Researcher: A glutamate sits between an arginine and a lysine at this site on UPF0235 protein UW94_C0013G0018, from the Parcubacteria group.

The target sequence is: MKIIVHVKPRSSQAKVEQISDEEYKVWVRAVPEKGRANEEMQQLLADYFQIKRSAVRLVIGKTAREKLVEIIGK

The starting nanobody is: EVQLVESGGGLVQPGRSLTLSCAASGFTFPIYFGGWYRQAPGKQRELVAAIDDEETYYADSVKGRFTISRDNAKNSIYLQMNSLRPEDTALYYCAAIDPGIDSFYWGQGTQVTVSS

Predicted starting complex, target first:
């Protein structure tokens, strides 16, 4: 399953919200530097979908606000 | 006011090429993240290709045959489709994000039909 994720860094909360079948918003507490926001995003999505973090693969958007993410096994 | 308009679809023979264009109007800022999706009758919509400022993605079924590109000056994205096959027949949709309002927008689609 491939989804678009809007990442909101430096948030007071860490949460995941589904916007549509293909779109999610993810708020992370981490700053957007050194991949920390990406790592927290992957963990939150893994928890949300009840899968291993290694099953959440960043496909494109490593440095972008919007990311294409693959959820392996869904 | 905000629109994505696809063009370039048509009926072509297998092995031929088409270039799809997607022009954005009414966007607050230039597109930096966009993609092409397709939907065949009775099938789920699938992502074919995507592009941002640094990276591209292609579905395995089109890799090596399709190329996505972007022209920031024209606020447009393109899909070059080479070596077309009957299984590429679908309604092709452009999708893009307006970075000023973080909204994902869809075009109405352009039909590509590959048949002898």
């Amino acid at each position: 399953m491939k989804i678009i994720v809007h990442v909101k860094p430096r948030s007071s909360q860490a949460k995941v919200e589904q916007i549509s079948d293909e779109e999610y918003k993810v708020w992370v507490r981490a700053v957007p530097e050194k991949g920390r926001a990406n790592e927290e995003m992957q963990q939150l999505l893994a928890d949300y979908f009840q899968i291993k973090r290694s099953a959440v693969r960043l496909v494109i958007g490593k440095t972008a606000r919007e990311k294409l993410v693959e959820i392996i096994g869904k | 006011e905000v629109q994505l308009v696809e063009s370039g679809g048509g009926l072509v023979q297998p092995g031929r090429s088409l270039t799809l264009s997607c022009a954005a109007s009414g966007f607050t800022f230039p597109i930096y993240f966009g993609g092409w999706y397709r939907q065949a009758p009775g099938k789920q919509r699938e992502l074919v290709a995507a592009i941002d400022d640094e990276e591209t993605y292609y579905a395995d079924s089109v890799k090596g045959r399709f190329t996505i590109s972007r022209d920031n000056a024209k606020n447009s994205i393109y899909l070059q489709m080479n070596s077309l096959r009957p299984e590429d027949t679908a309604l092709y949709y452009c999708a893009a994000i307006d970075p000023g309002i973080d909204s994902f927008y869809w075009g109405q689609g352009t039909q590509v039909t590959v048949s002898s």

Modeller: That glutamate is the target's E66, with both chains numbered sequentially rather than by an antibody scheme. However believable, these structures and binding effects are computed, not measured.

Researcher: In the binder's CDR2, Y57 hydrogen-bonds to target K2 and rests against K2, V59 and L68. What does Y57→F do?

Modeller: The mutant is predicted to bind worse. It has no reliable placement, but losing the hydroxyl that bonds to K2 is a likely cause.

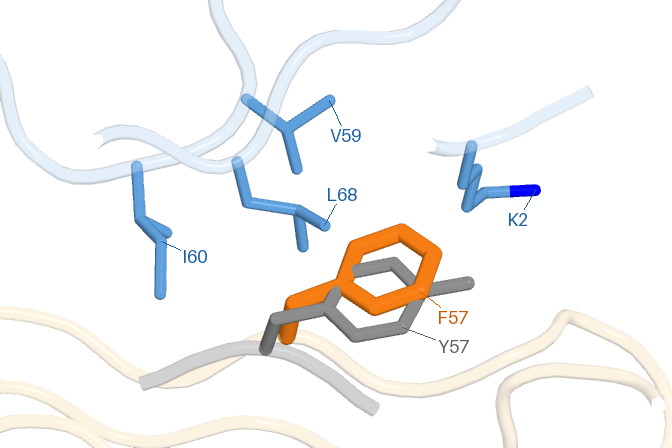
Y57→F beside target K2, V59, I60 and L68, with the old side chain gray, the new one orange and target residues blue. Only one of the repeated predictions is pictured each time, with dashes for its possible hydrogen bonds; only those that persist from model to model count as bonds in the text.

Researcher: And E54→S, where the CDR2 glutamate only grazes target T63?

Modeller: Predicted binding is about the same. Serine makes no lasting contact, which suggests a peripheral position.

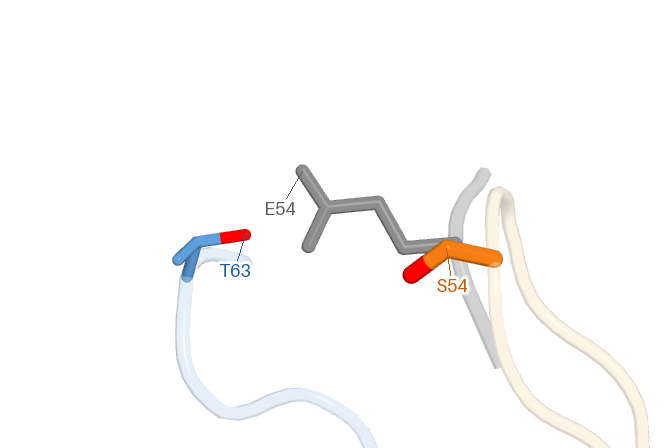
E54→S near target T63.

Researcher: In CDR3, P99 hydrogen-bonds through its backbone to target R65. What about P99→L?

Modeller: The swap is computed to be unfavorable. The mutant's position on the target is uncertain, so contacts offer no explanation.

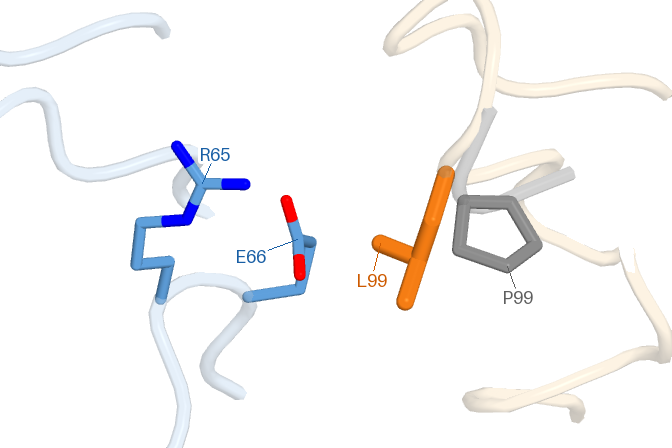
P99→L with target R65 and E66.

Researcher: F33 in CDR1 lies against target I4, I60 and E66. How does F33→L fare?

Modeller: It is a poorer predicted binder. No dependable arrangement emerges, though leucine may fit this patch less well.

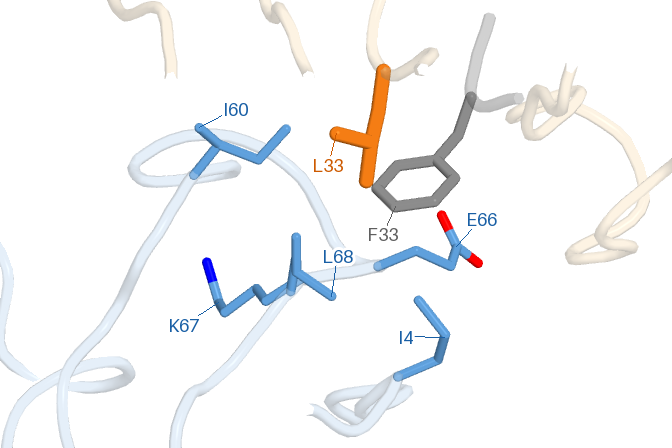
F33→L among target I4, I60 and E66.

Researcher: What about I97→M, where CDR3 leans on target E66?

Modeller: The modelled interaction gets weaker. The new contacts are unclear, but methionine's flexibility may be a cost. The starting sequence remains the working design.

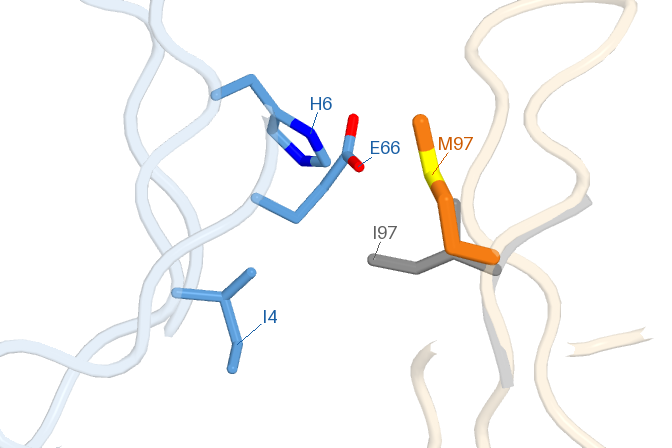
I97→M with target I4, H6 and E66.

Researcher: D52 in CDR2 hydrogen-bonds to the backbone of target G61. What follows from D52→I?

Modeller: This mutant is predicted to bind better and becomes the working design. Isoleucine nestles against target I60 and K67. Binder Y37 now meets target E22, binder D102 meets target H6, and binder F104 gains a backbone hydrogen bond to target E23, while binder F33 leaves I60. Covering nonpolar surface and removing an acid near E66 probably outweigh the lost bond.

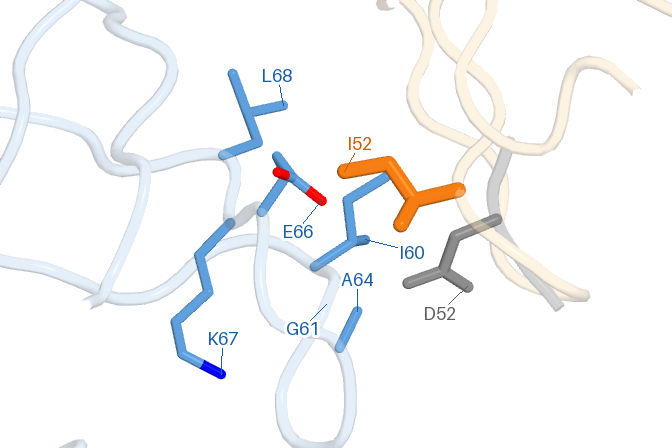
D52→I among target I60, G61, E66 and K67.

Researcher: With I52 in place, binder F33 contacts target I4. What about F33→I?

Modeller: Predicted binding holds level, so phenylalanine stays. Isoleucine touches target E66 instead, apparently an even trade.

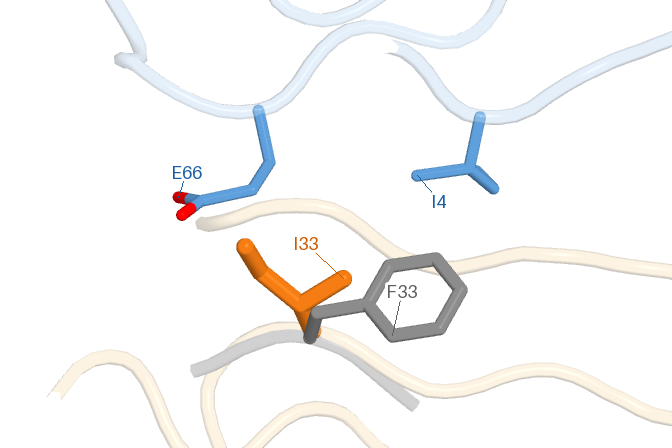
F33→I with target I4 and E66.

Researcher: S103 in CDR3 brushes target H6 and E23. Does S103→N matter?

Modeller: It is computed to be neutral. Asparagine only skims E23, probably too lightly to contribute.

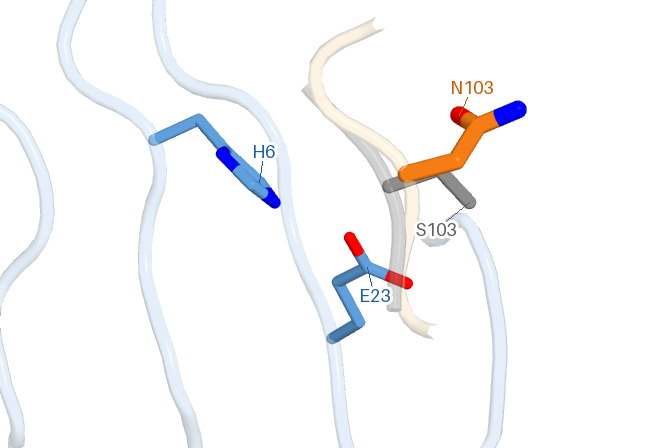
S103→N near target H6 and E23.

Researcher: Its neighbor F104 contacts target I4 and E23, with that backbone bond to E23. What does F104→W do?

Modeller: The modelled interaction is about as strong. Tryptophan reaches both residues, but the backbone bond goes, as does binder D102's contact with target H6. The larger ring may offset those losses.

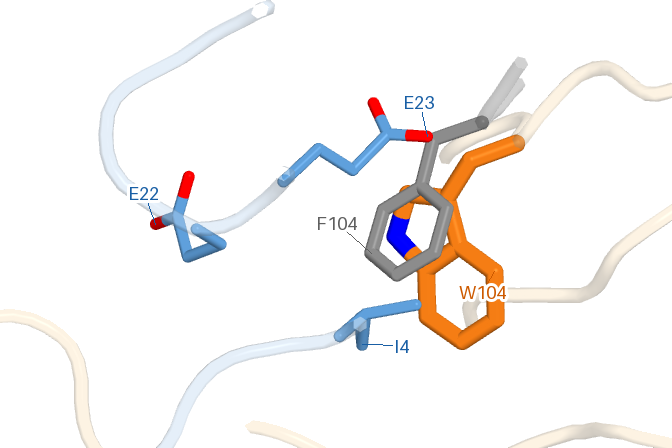
F104→W with target I4, E22 and E23.

Researcher: And F104→L, from those same phenylalanine contacts?

Modeller: Predicted binding is stronger, and L104 joins the working design. Leucine keeps the contact and backbone bond with target E23 but misses I4 here, and binder Y37 leaves target E22. These contacts don't explain the gain.

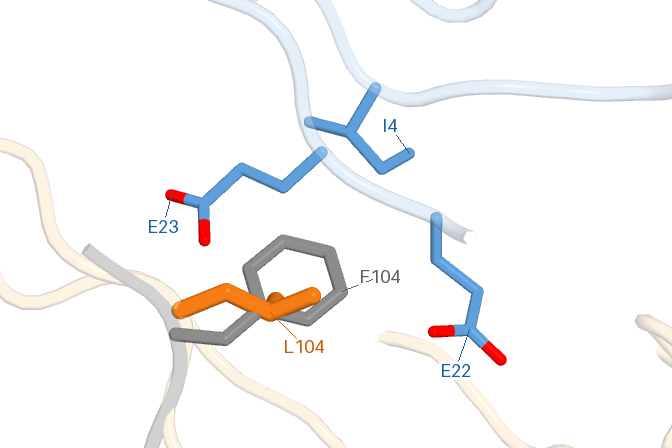
F104→L with target I4, E22 and E23.

Researcher: What about L104→A, shortening the side chain that rests on target E23?

Modeller: That mutant is predicted to bind worse. The backbone bond survives and binder D102 gains contact with target K8, but alanine no longer lies against E23. The position seems to need more bulk.

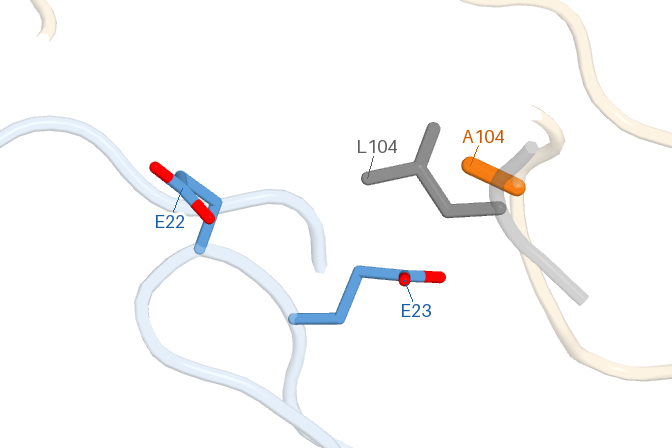
L104→A beside target E22 and E23.

Researcher: D102 in CDR3 forms a salt bridge with target K8 but sits near the similarly charged E66. How does D102→Q fare?

Modeller: Predicted binding hardly moves, so aspartate stays. Glutamine hydrogen-bonds to K8 and touches target R65. Relief from repulsion may balance the lost salt bridge.

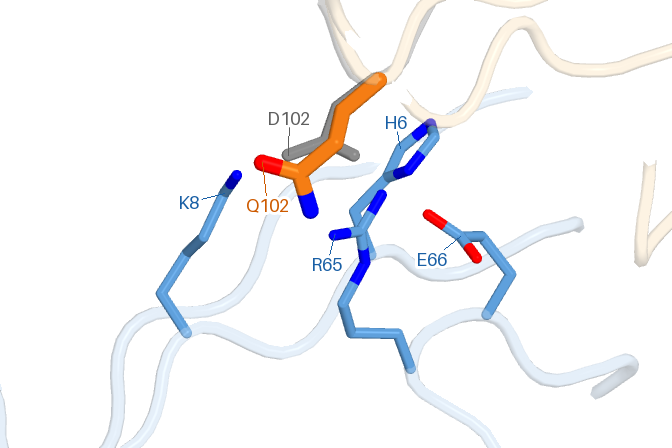
D102→Q among target H6, K8, R65 and E66.

Researcher: Binder Y57 now contacts target K2, V59, I60 and L68, still hydrogen-bonding to K2. And Y57→M?

Modeller: The swap is computed to be unfavorable. Methionine keeps those neighbors but loses the hydrogen bond. Together with the phenylalanine result, this suggests the hydroxyl matters.

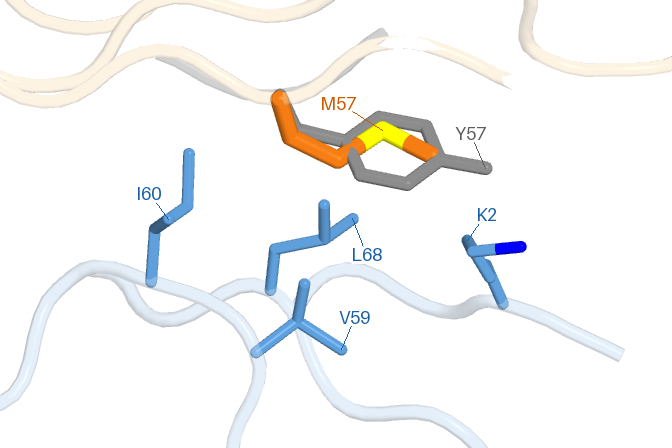
Y57→M with target K2, V59, I60 and L68.

Researcher: Binder L104 has its contact and backbone bond with target E23. What does L104→I change?

Modeller: It is an equally good predicted binder, and leucine stays. Isoleucine preserves both interactions and reaches target I4, so either branching pattern seems to fit.

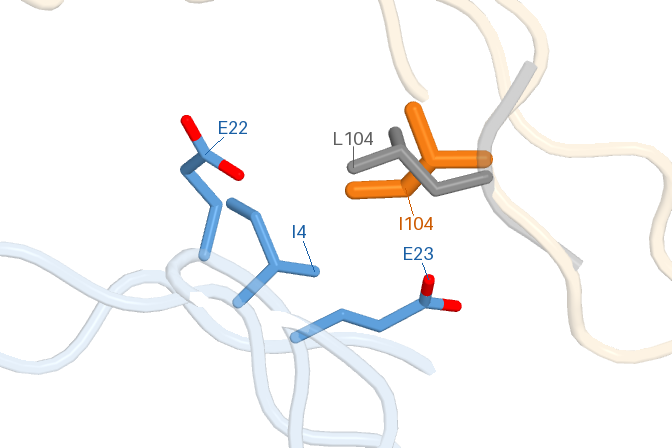
L104→I with target I4, E22 and E23.

Researcher: Binder I97 now lies against target H6 and E66. What about I97→Y?

Modeller: The modelled interaction holds steady, so isoleucine remains. Tyrosine keeps both contacts, while binder D102 escapes E66 and gains a salt bridge and backbone hydrogen bond with target K25. There seems to be room for a ring, without net benefit.

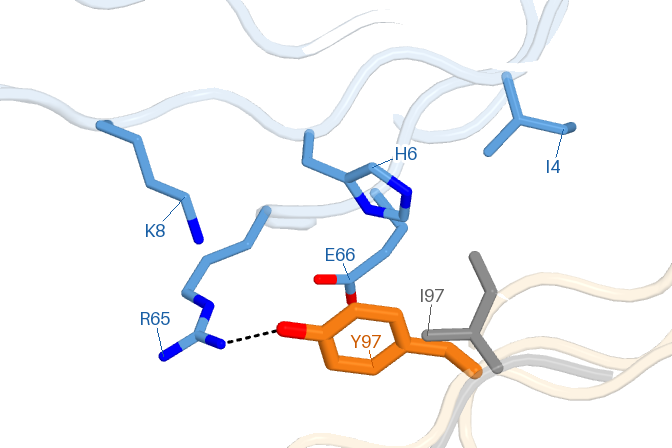
I97→Y among target I4, H6, K8 and E66.

Researcher: Binder I52 sits against target I60, G61 and K67. How does I52→E fare?

Modeller: Predicted binding is weaker. Glutamate gives up those contacts and puts negative charge near target E66. Binder Y57 also loses I60, although binder Y32 reaches target A64 and binder D102 hydrogen-bonds to target H6. As with aspartate, an acid seems ill suited here.

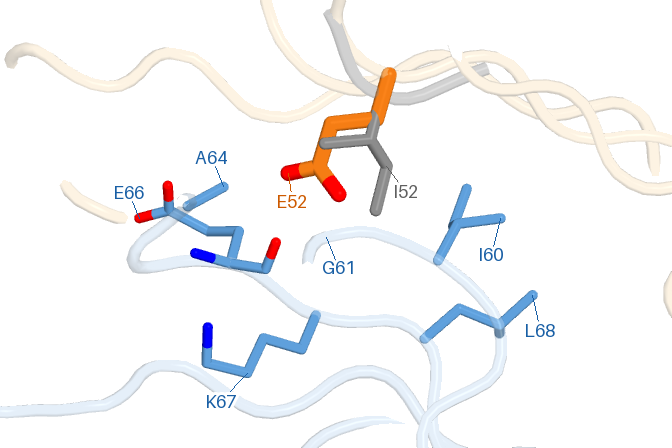
I52→E among target I60, G61, E66 and K67.

Researcher: Binder P99 has only a glancing contact with target R65 at this point. And P99→Y?

Modeller: It is computed to be neutral, and proline stays. Tyrosine lies along R65, which also forms a salt bridge with binder D102. Why these additions bring no gain is unclear.

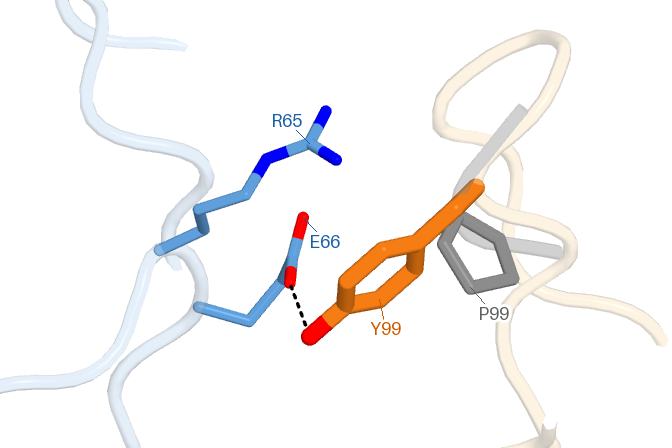
P99→Y beside target R65 and E66.

Researcher: What about F33→K, replacing the binder's ring against target I4?

Modeller: This is a poorer predicted binder. Lysine leaves I4 for a salt bridge with target E66, binder I52 loses target G61, and binder D102 touches target K25. The charge pair probably cannot repay the lost nonpolar contact and the cost of stripping water from lysine.

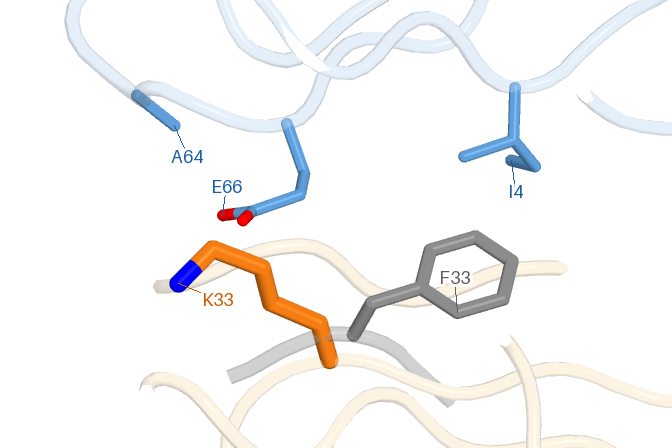
F33→K with target I4, A64 and E66.

Researcher: Y32 in CDR1, which hydrogen-bonds to target E66 in the starting design, now just grazes target R65. What does Y32→S do?

Modeller: The modelled interaction gets stronger, and S32 enters the working design. Serine hydrogen-bonds to E66, while binder D102 gains a hydrogen bond to target H6 and a salt bridge with K25. The shorter side chain may position its hydroxyl better and let CDR3 settle.

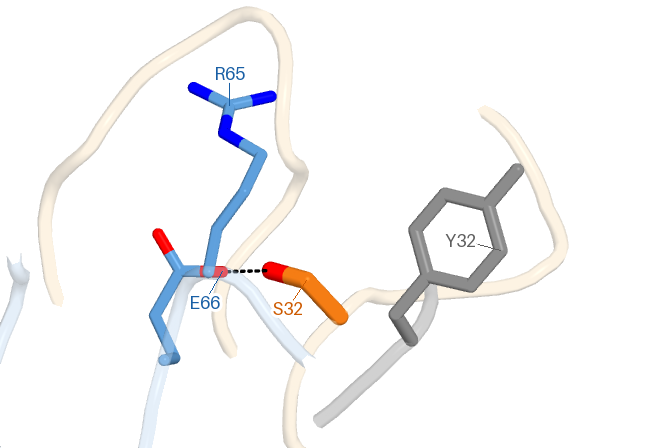
Y32→S beside target R65 and E66.

Researcher: Which design comes out best overall?

Modeller: The one carrying D52→I, F104→L and Y32→S. It is predicted to bind far better than the start, with a confidently modelled interface.

Its sequence is: EVQLVESGGGLVQPGRSLTLSCAASGFTFPISFGGWYRQAPGKQRELVAAIIDEETYYADSVKGRFTISRDNAKNSIYLQMNSLRPEDTALYYCAAIDPGIDSLYWGQGTQVTVSS

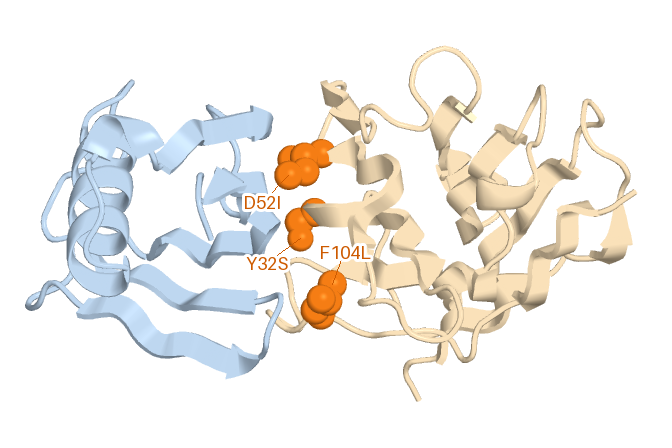
The final complex, with the target pale blue, the binder pale orange and the side chains that differ from the start as orange spheres.

Researcher: So what does this target want from a binder?

Modeller: The predictions favor nonpolar cover for the target's I4, V59, I60 and L68, bordered by well-placed polar groups. On the binder, that means isoleucine at 52, tyrosine at 57 with its hydroxyl toward target K2, and phenylalanine or isoleucine at 33. At 104, leucine or isoleucine does better than an aromatic ring or alanine, and at 32 a small hydrogen-bond donor suits target E66.

Binder D102 pairs with target K8 and K25, though glutamine is tolerated there. In supporting contacts, untested by swaps, binder R45 and W106 meet target E22, binder L47 meets target L68, and binder E55 bonds to the backbone of target G61. Binder positions 54 and 103 appear peripheral.

The predictions disfavor an acid at 52, lysine at 33, alanine at 104 and loss of the hydroxyl at 57. Leucine at 33 or 99 and methionine at 97 are also computed to be unfavorable, though tried only in the starting design, while 97 and 99 each accept tyrosine in a later one.